Shaping a nanobody against a bacterial DUF4286 family protein

We start with a nanobody that lays its CDR3 loop across helices and strands of a bacterial DUF4286 family protein, while CDR1 and CDR2 rest along a helical stretch.

The target: MKYAIVITYSFHPAWLQKTWQEREDYTRIHVEPIFASYAGKVSVRLFDAEAFSTRYSDFMLLETEDLKDYYYMIETLRESQLFKDNLVEFKEVILGIEDGFRNYERDVLNHPNP

The starting nanobody: EVQLVESGGGLVQAGGSLRLSCAASGFTVSLYTMYWYRQAPGKEREWVAAILTDGATKYADSVKGRFTISRDNSKNTVYLQMNSLKPEDTAVYYCNVKVYYLDHGEYDYWGQGTQVTVSS

Modelled complex:
């Protein structure tokens, strides 16, 4: 069973005052290793959203087969320098299950999937 | 310009070994996590191994104990030593680096791949 999680987020002024190079270096040093630690367990994609929302500037799309892996990665992020320095704010979390109804059809209703 | 060039693939009997290389240019491999992925025909690309900037290594369960990722910083090259190869290891193997920008998305760099074929 595969889960998809969307986390919308925005940045605090301290982040926005950093130069392009400072943001790049900060992410590489403090954030990327956390994503890499969950390679194969939680996939991460990042998306721009500034033109589509006034409440958040970006979102991440996370995919996993085990919500415990997702939960531990997020706790690790919340303990990281990114949150200790108060640079980012998570806004909304949206959770879904890939093929949830199709699997229910197969497993509970005993209807073969096509 | 970022370039990744894989080599070392080939045909090998089950139980055999191969060593894959990924020569990188345009960036320093020791400053980024480097990844190996593979893709069998008709299947989605799957993660195989990673070597983090501090030297820590991670492996997919299907290859643990058989594959070893390493790097040689003086050659700007990443390796995948594959031992005890099985027919299910047959795939195109790709070297990969990901550059994340929290406010700009991500850049995903891939090599052209090298074919590994394991015969029974």
């Amino acid at each position: 069973m595969k889960y998809a999680i969307v986390i919308t987020y925005s940045f605090h002024p301290a982040w926005l005052q950093k130069t392009w190079q400072e943001r790049e270096d900060y992410t590489r040093i403090h954030v990327e290793p956390i994503f890499a630690s969950y390679a194969g367990k939680v996939s991460v994609r990042l998306f721009d959203a500034e033109a589509f929302s006034t409440r958040y500037s970006d979102f991440m799309l996370l995919e996993t087969e085990d919500l415990k892996d997702y939960y531990y990665m997020i706790e690790t992020l919340r303990e990281s320098q990114l949150f200790k320095d108060n640079l980012v704010e998570f806004k909304e979390v949206i959770l879904g299950i890939e093929d949830g109804f199709r699997n229910y059809e197969r497993d509970v209703l005993n209807h073969p999937n096509p | 310009e970022v370039q990744l060039v894989e080599s070392g693939g080939g045909l090998v009997q089950a139980g055999g070994s191969l060593r894959l290389s990924c020569a990188a240019s345009g960036f320093t491999v020791s400053l980024y996590t480097m990844y190996w992925y593979r893709q069998a025909p008709g299947k989605e690309r799957e993660w195989v191994a990673a070597i983090l900037t501090d030297g820590a290594t991670k492996y997919a369960d299907s290859v643990k104990g058989r594959f070893t990722i390493s790097r040689d910083n003086s050659k700007n090259t990443v390796y995948l030593q594959m031992n005890s190869l099985k027919p299910e290891d047959t795939a195109v193997y790709y070297c990969n680096v990901k550059v994340y920008y929290l406010d700009h998305g991500e850049y995903d760099y891939w090599g052209q791949g090298t074919q590994v074929t394991v015969s029974s």

Numbering is sequential along each chain, not an antibody scheme. In CDR3, L102 nestles among target F11, W15, T27, V31 and L82, with its backbone hydrogen-bonded to target Y9. Every structure and effect here is computed, by comparing predicted interfaces, and none is measured. Each variant changes the working design, the best nanobody so far.

The first variant is Y32→K/Y100→F. In CDR1, Y32 lies against target R28, while Y100 in CDR3 meets target E32, F35, V44 and L46. The pair is predicted to destabilize the complex severely. F100 keeps those neighbours, but K32 finds no lasting partner, and binder T33 loses its hydrogen bond to target E32. Lysine may be unwelcome beside a positive arginine, though this variant cannot separate the changes.

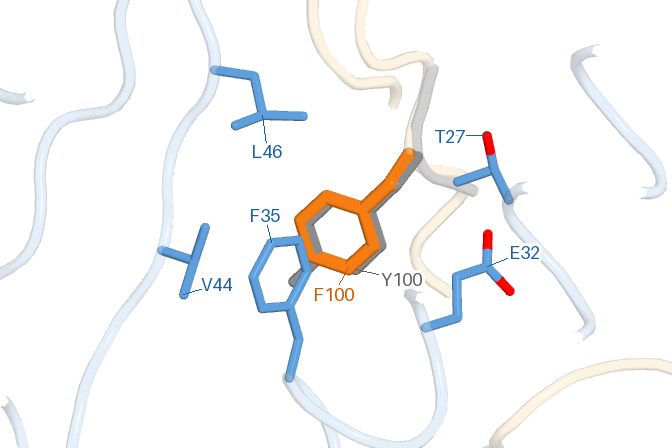
Y100→F beside target E32, F35, V44 and L46, with the old side chain gray, the new one orange and target residues blue. Throughout, dashed lines are the polar contacts of just the one model drawn; the text follows the consensus of the predictions, so the two can differ.

Next comes K98→I, at a CDR3 position with no consistent hold on the target. This is predicted to stabilize the complex, and it joins the working design. Isoleucine makes no regular contact either, but binder E106 gains a salt bridge to target R45. The benefit may be indirect, through the way the loop sits.

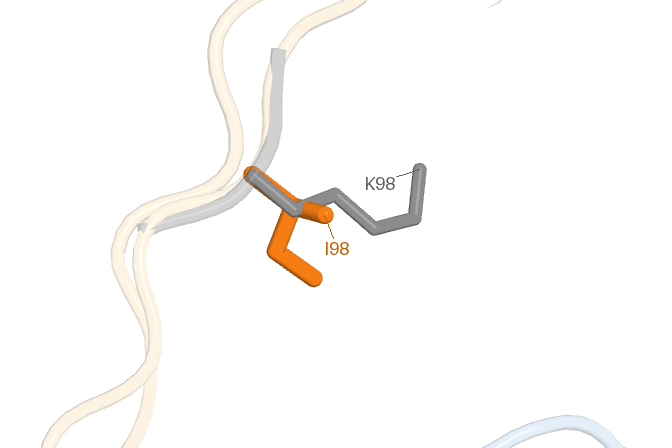
K98→I, with no target residue near enough to draw.

H104→R replaces a CDR3 histidine that touches target W20 and hydrogen-bonds through its backbone to target D48. Predicted stability hardly moves, so histidine stays. Arginine keeps the W20 contact without the bond, suggesting that this bond adds little.

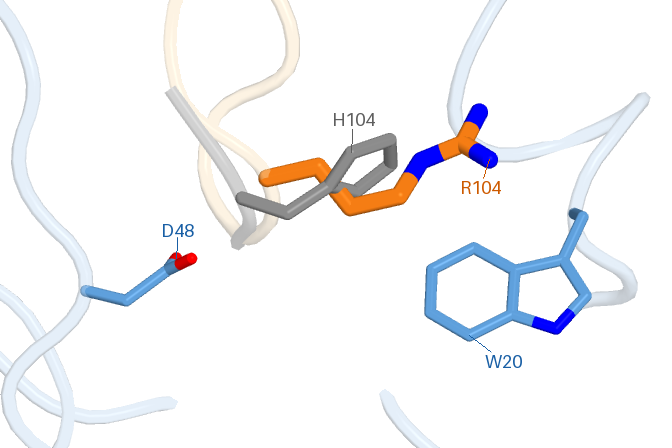
H104→R near target W20 and D48.

In CDR1, T33→G removes a side chain that hydrogen-bonds to target E32 and rests on A36. The complex is predicted to be about as stable as before, and we keep threonine. Glycine bonds to E32 through its backbone, while binder Y35 and L52 pick up target A36 and S37 respectively, which may compensate.

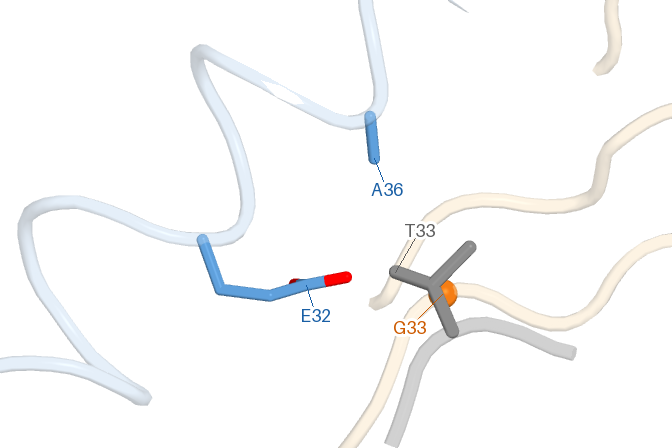
T33→G beside target E32 and A36.

With Y100→K, we exchange the ring lying against target E32, F35 and L46 for a flexible, charged chain. A large destabilization is predicted. Lysine reaches the same residues and bonds to the backbone of target V44, but binder T33 loses its bond to E32, and binder E106 its salt bridge. A thin, charged chain probably fills this largely hydrophobic patch less well than a ring.

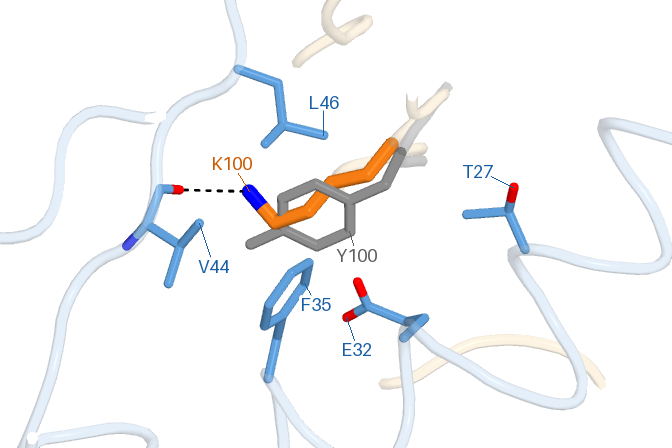
Y100→K among target E32, F35, V44 and L46.

Now consider D103→N. This CDR3 aspartate touches target F11 and W20, hydrogen-bonds to W15 and forms a salt bridge with R23. The change is predicted to destabilize the complex. Asparagine retains F11 and the W15 bond, but the bridge to R23 disappears, as does that of binder E106. Since the shapes are so similar, the missing charge is the likely cause.

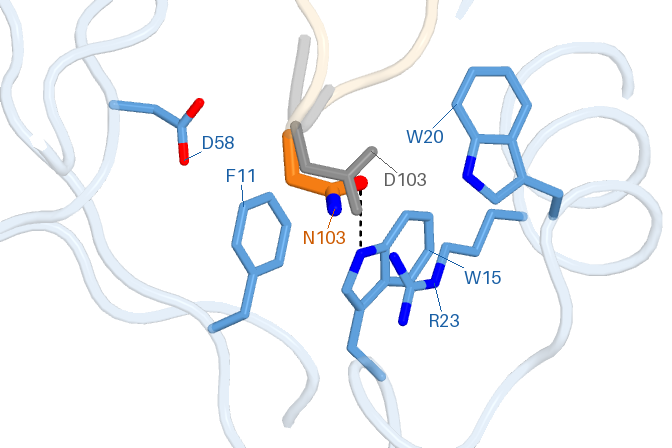
D103→N near target F11, W15, W20 and R23.

D103→Y puts an aromatic ring in place of that same aspartate, beside target R23 and its aromatic neighbours. The prediction is a much less stable complex. Tyrosine touches target F11, W15, L16 and R23, but makes neither the salt bridge nor the W15 bond, and binder Y101 loses its bond to target E24. Extra bulk apparently cannot replace those polar links.

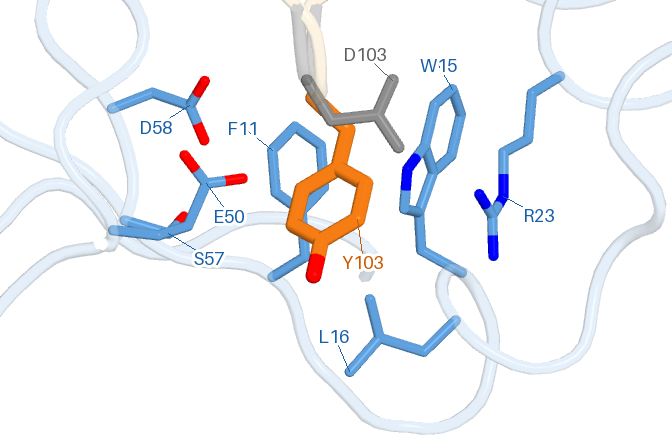
D103→Y among target F11, W15, L16 and R23.

Over in CDR2, L52→W enlarges a residue that sits on target A36. This is predicted to destabilize the complex strongly. Yet tryptophan touches target P33, A36 and S37 and bonds to the P33 backbone. Binder K58 gains a bond to the S37 backbone but also ends up near target K41, so repulsion or crowding may outweigh the added contacts.

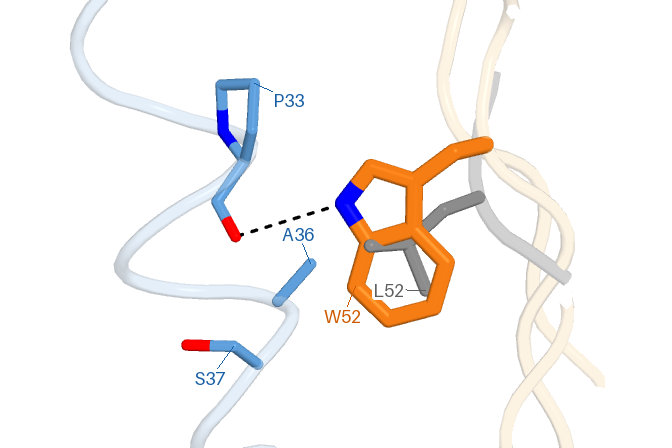
L52→W against target P33, A36 and S37.

L31→E/E106→V alters a CDR1 leucine that only grazes target R28, and the CDR3 glutamate that pairs with target R45 and bonds to the L46 backbone. Together they are predicted to destabilize the complex. E31 remains peripheral, while V106 touches L46 with neither polar link. That loss is a plausible cause, though the changes are not isolated.

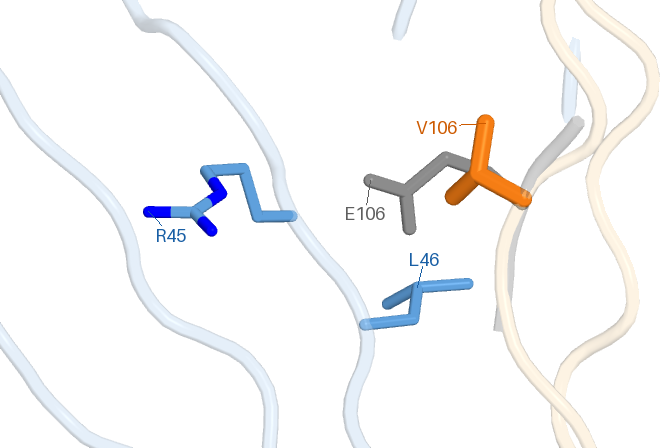
E106→V beside target R45 and L46.

In K58→L/D108→S, the CDR2 lysine leans on target S37, while the CDR3 aspartate has no regular target partner. Here the prediction is a more stable complex, and both changes enter the working design. L58 still meets S37, and S108 stays out of contact. The contacts do not explain the gain or tell us which change supplies it.

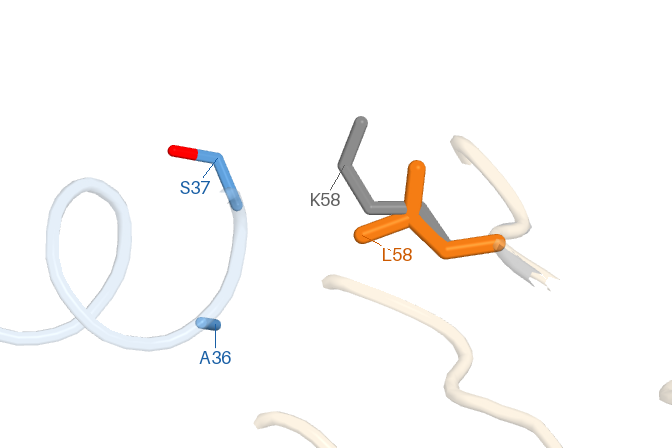
K58→L near target A36 and S37.

E106→S shortens the glutamate that bridges to target R45 and bonds to the L46 backbone. It is predicted to stabilize the complex, so we carry it forward. Serine gives up the salt bridge but keeps a bond to that backbone, lies against L46 and adds a backbone-to-backbone hydrogen bond with it. A small polar residue probably lets the loop draw closer to the target strand.

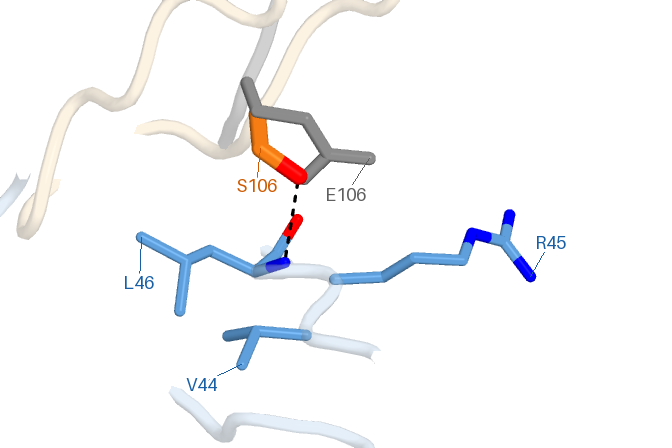
E106→S alongside target V44, R45 and L46.

Next door, G105→T adds a side chain where glycine just brushes target L46, F47 and D48. Predicted stability falls. Threonine bonds to the L46 backbone, and binder H104 gains a backbone pairing with D48, so the contacts do not account for the drop. Perhaps the loop needs the flexibility of glycine.

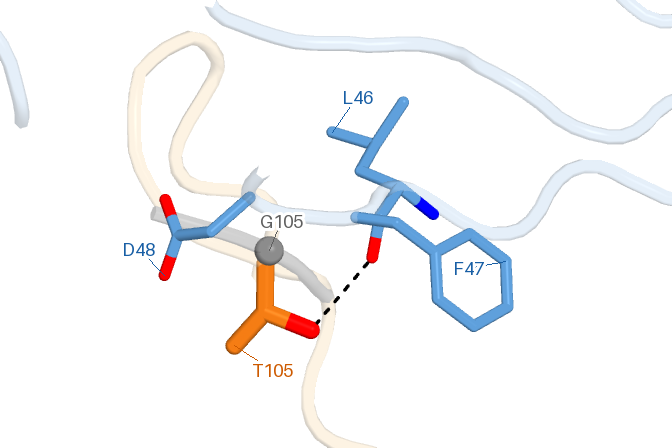
G105→T beside target L46, F47 and D48.

L31→F/S106→L enlarges both the leucine at the fringe of target R28 and the serine bonded to target L46. The complex is predicted to be greatly destabilized. F31 now rests on R28, while L106 touches target R45 and loses the bonds to L46. As with valine, a hydrophobic residue seems to undo the attachment to the strand, although F31 may contribute.

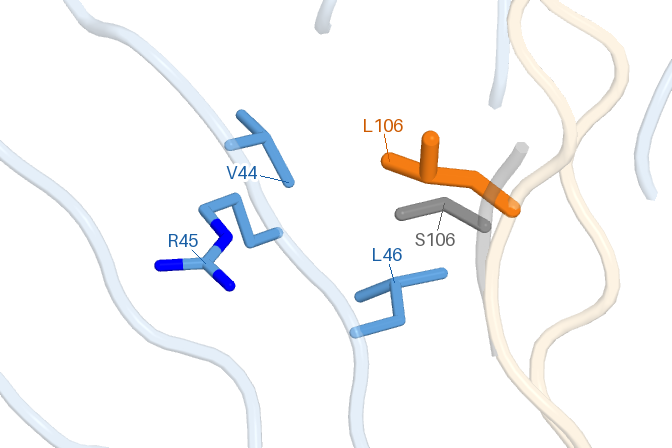
S106→L alongside target V44, R45 and L46.

D103→E lengthens the aspartate that touches target F11, bonds to W15 and pairs with R23. Predicted stability is essentially unchanged, and aspartate stays. Glutamate loses the W15 bond but keeps the salt bridge, and it touches target F11 and W20. Set beside asparagine and tyrosine, this points to negative charge as the important feature.

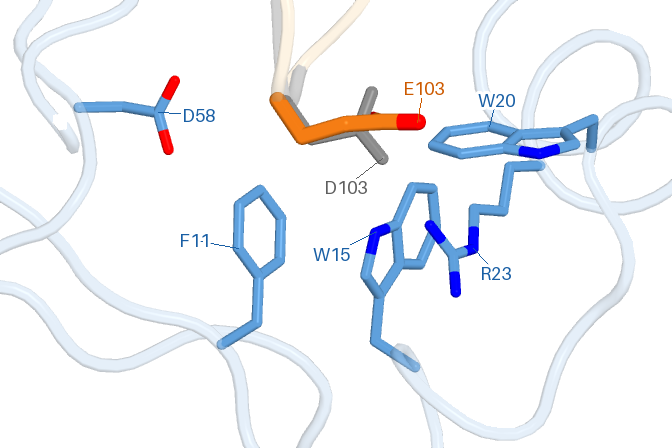
D103→E near target F11, W15, W20 and R23.

L31→E/Y100→F revisits the leucine skimming target R28 and the tyrosine against target E32, F35, V44 and L46. The pair is predicted to be neutral and is not adopted. Both positions keep their contacts, so the tyrosine hydroxyl looks dispensable. This also casts suspicion on Y32→K in our first variant, though the working design has changed since.

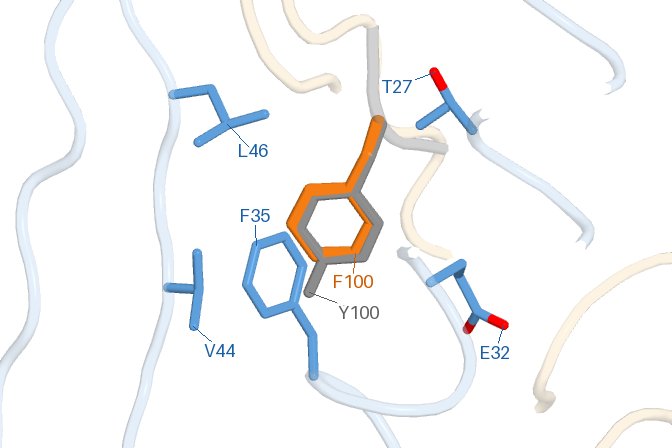
Y100→F among target E32, F35, V44 and L46.

H104→R returns, now with the histidine resting against both target W20 and D48. Once again the complex is predicted to be about equally stable, and histidine remains. Arginine keeps only W20, so contact with D48 appears optional here.

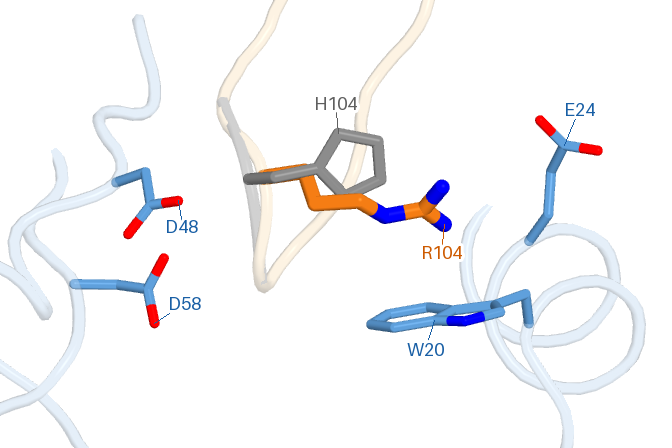
H104→R near target W20, E24 and D48.

Y35→R/L58→V changes a CDR1 tyrosine touching target A39 and the CDR2 leucine touching target S37. Destabilization is the predicted result. R35 only skims target E32, A36 and A39, and the shorter V58 has no dependable contact. Either loss of packing could be responsible.

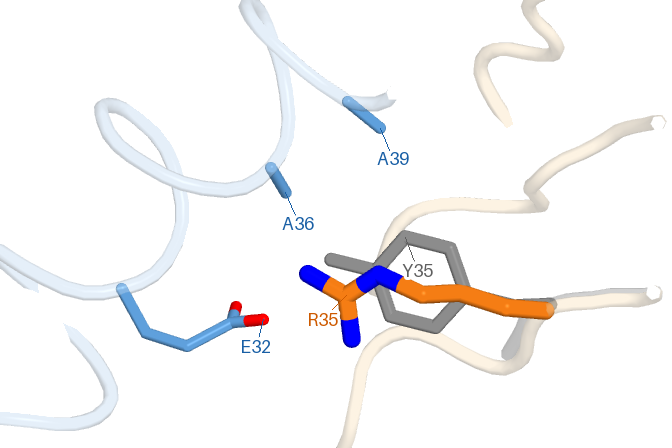
Y35→R near target E32, A36 and A39.

Y100→I/Y101→F replaces neighbouring CDR3 tyrosines, the first against target E32, F35, V44 and L46, the second against target E24. This is predicted to destabilize the complex. I100 trades V44 for target T27, while F101 still meets E24. Losing the flat ring at position 100 would fit the lysine and phenylalanine results, but we cannot exclude a cost from F101.

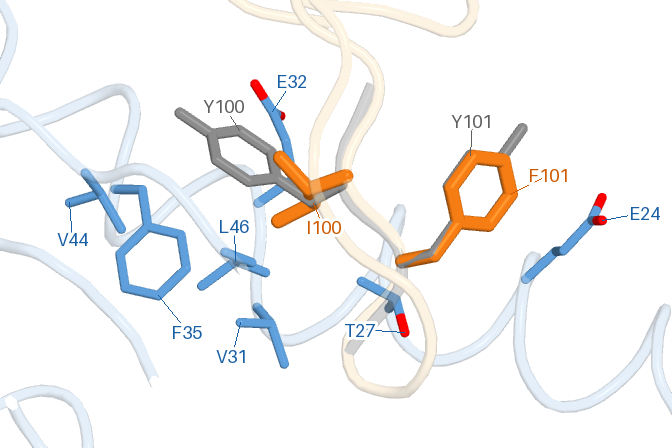
Y100→I/Y101→F among target E24, T27, E32, F35, V44 and L46.

The best design overall carries K58→L/K98→I/E106→S/D108→S. It is predicted to form a far more stable complex than the starting nanobody, and its interface is modelled with confidence.

Its sequence: EVQLVESGGGLVQAGGSLRLSCAASGFTVSLYTMYWYRQAPGKEREWVAAILTDGATLYADSVKGRFTISRDNSKNTVYLQMNSLKPEDTAVYYCNVIVYYLDHGSYSYWGQGTQVTVSS

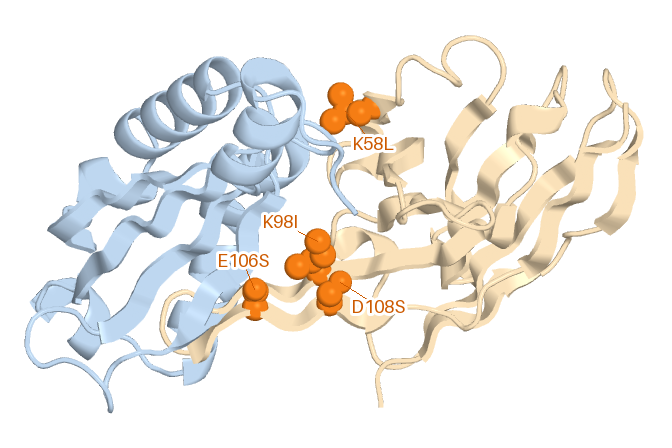
The whole final complex, with the target pale blue, the binder pale orange and side chains that differ from the start as orange spheres.

So what does this target want? The predictions favor an interface carried by CDR3. They favor an aromatic ring at binder position 100, against target F35 and L46, and an acidic residue at 103 to pair with target R23. Binder L102 occupies the hydrophobic pocket, although no variant tests it. Along the strand at target L46, they favor glycine at binder position 105 and a small, hydrogen-bonding serine at 106. Isoleucine is preferred to lysine at 98, while 104 accepts histidine or arginine.

Elsewhere on the binder, the predictions favor leucine at 52 and tolerate glycine at 33. Paired changes support, less directly, tyrosines at 32 and 35, and leucine at 58 together with serine at 108. They argue against lysine at 100, an uncharged residue at 103, tryptophan at 52, threonine at 105 and probably hydrophobic side chains at 106, even where such changes bring new contacts.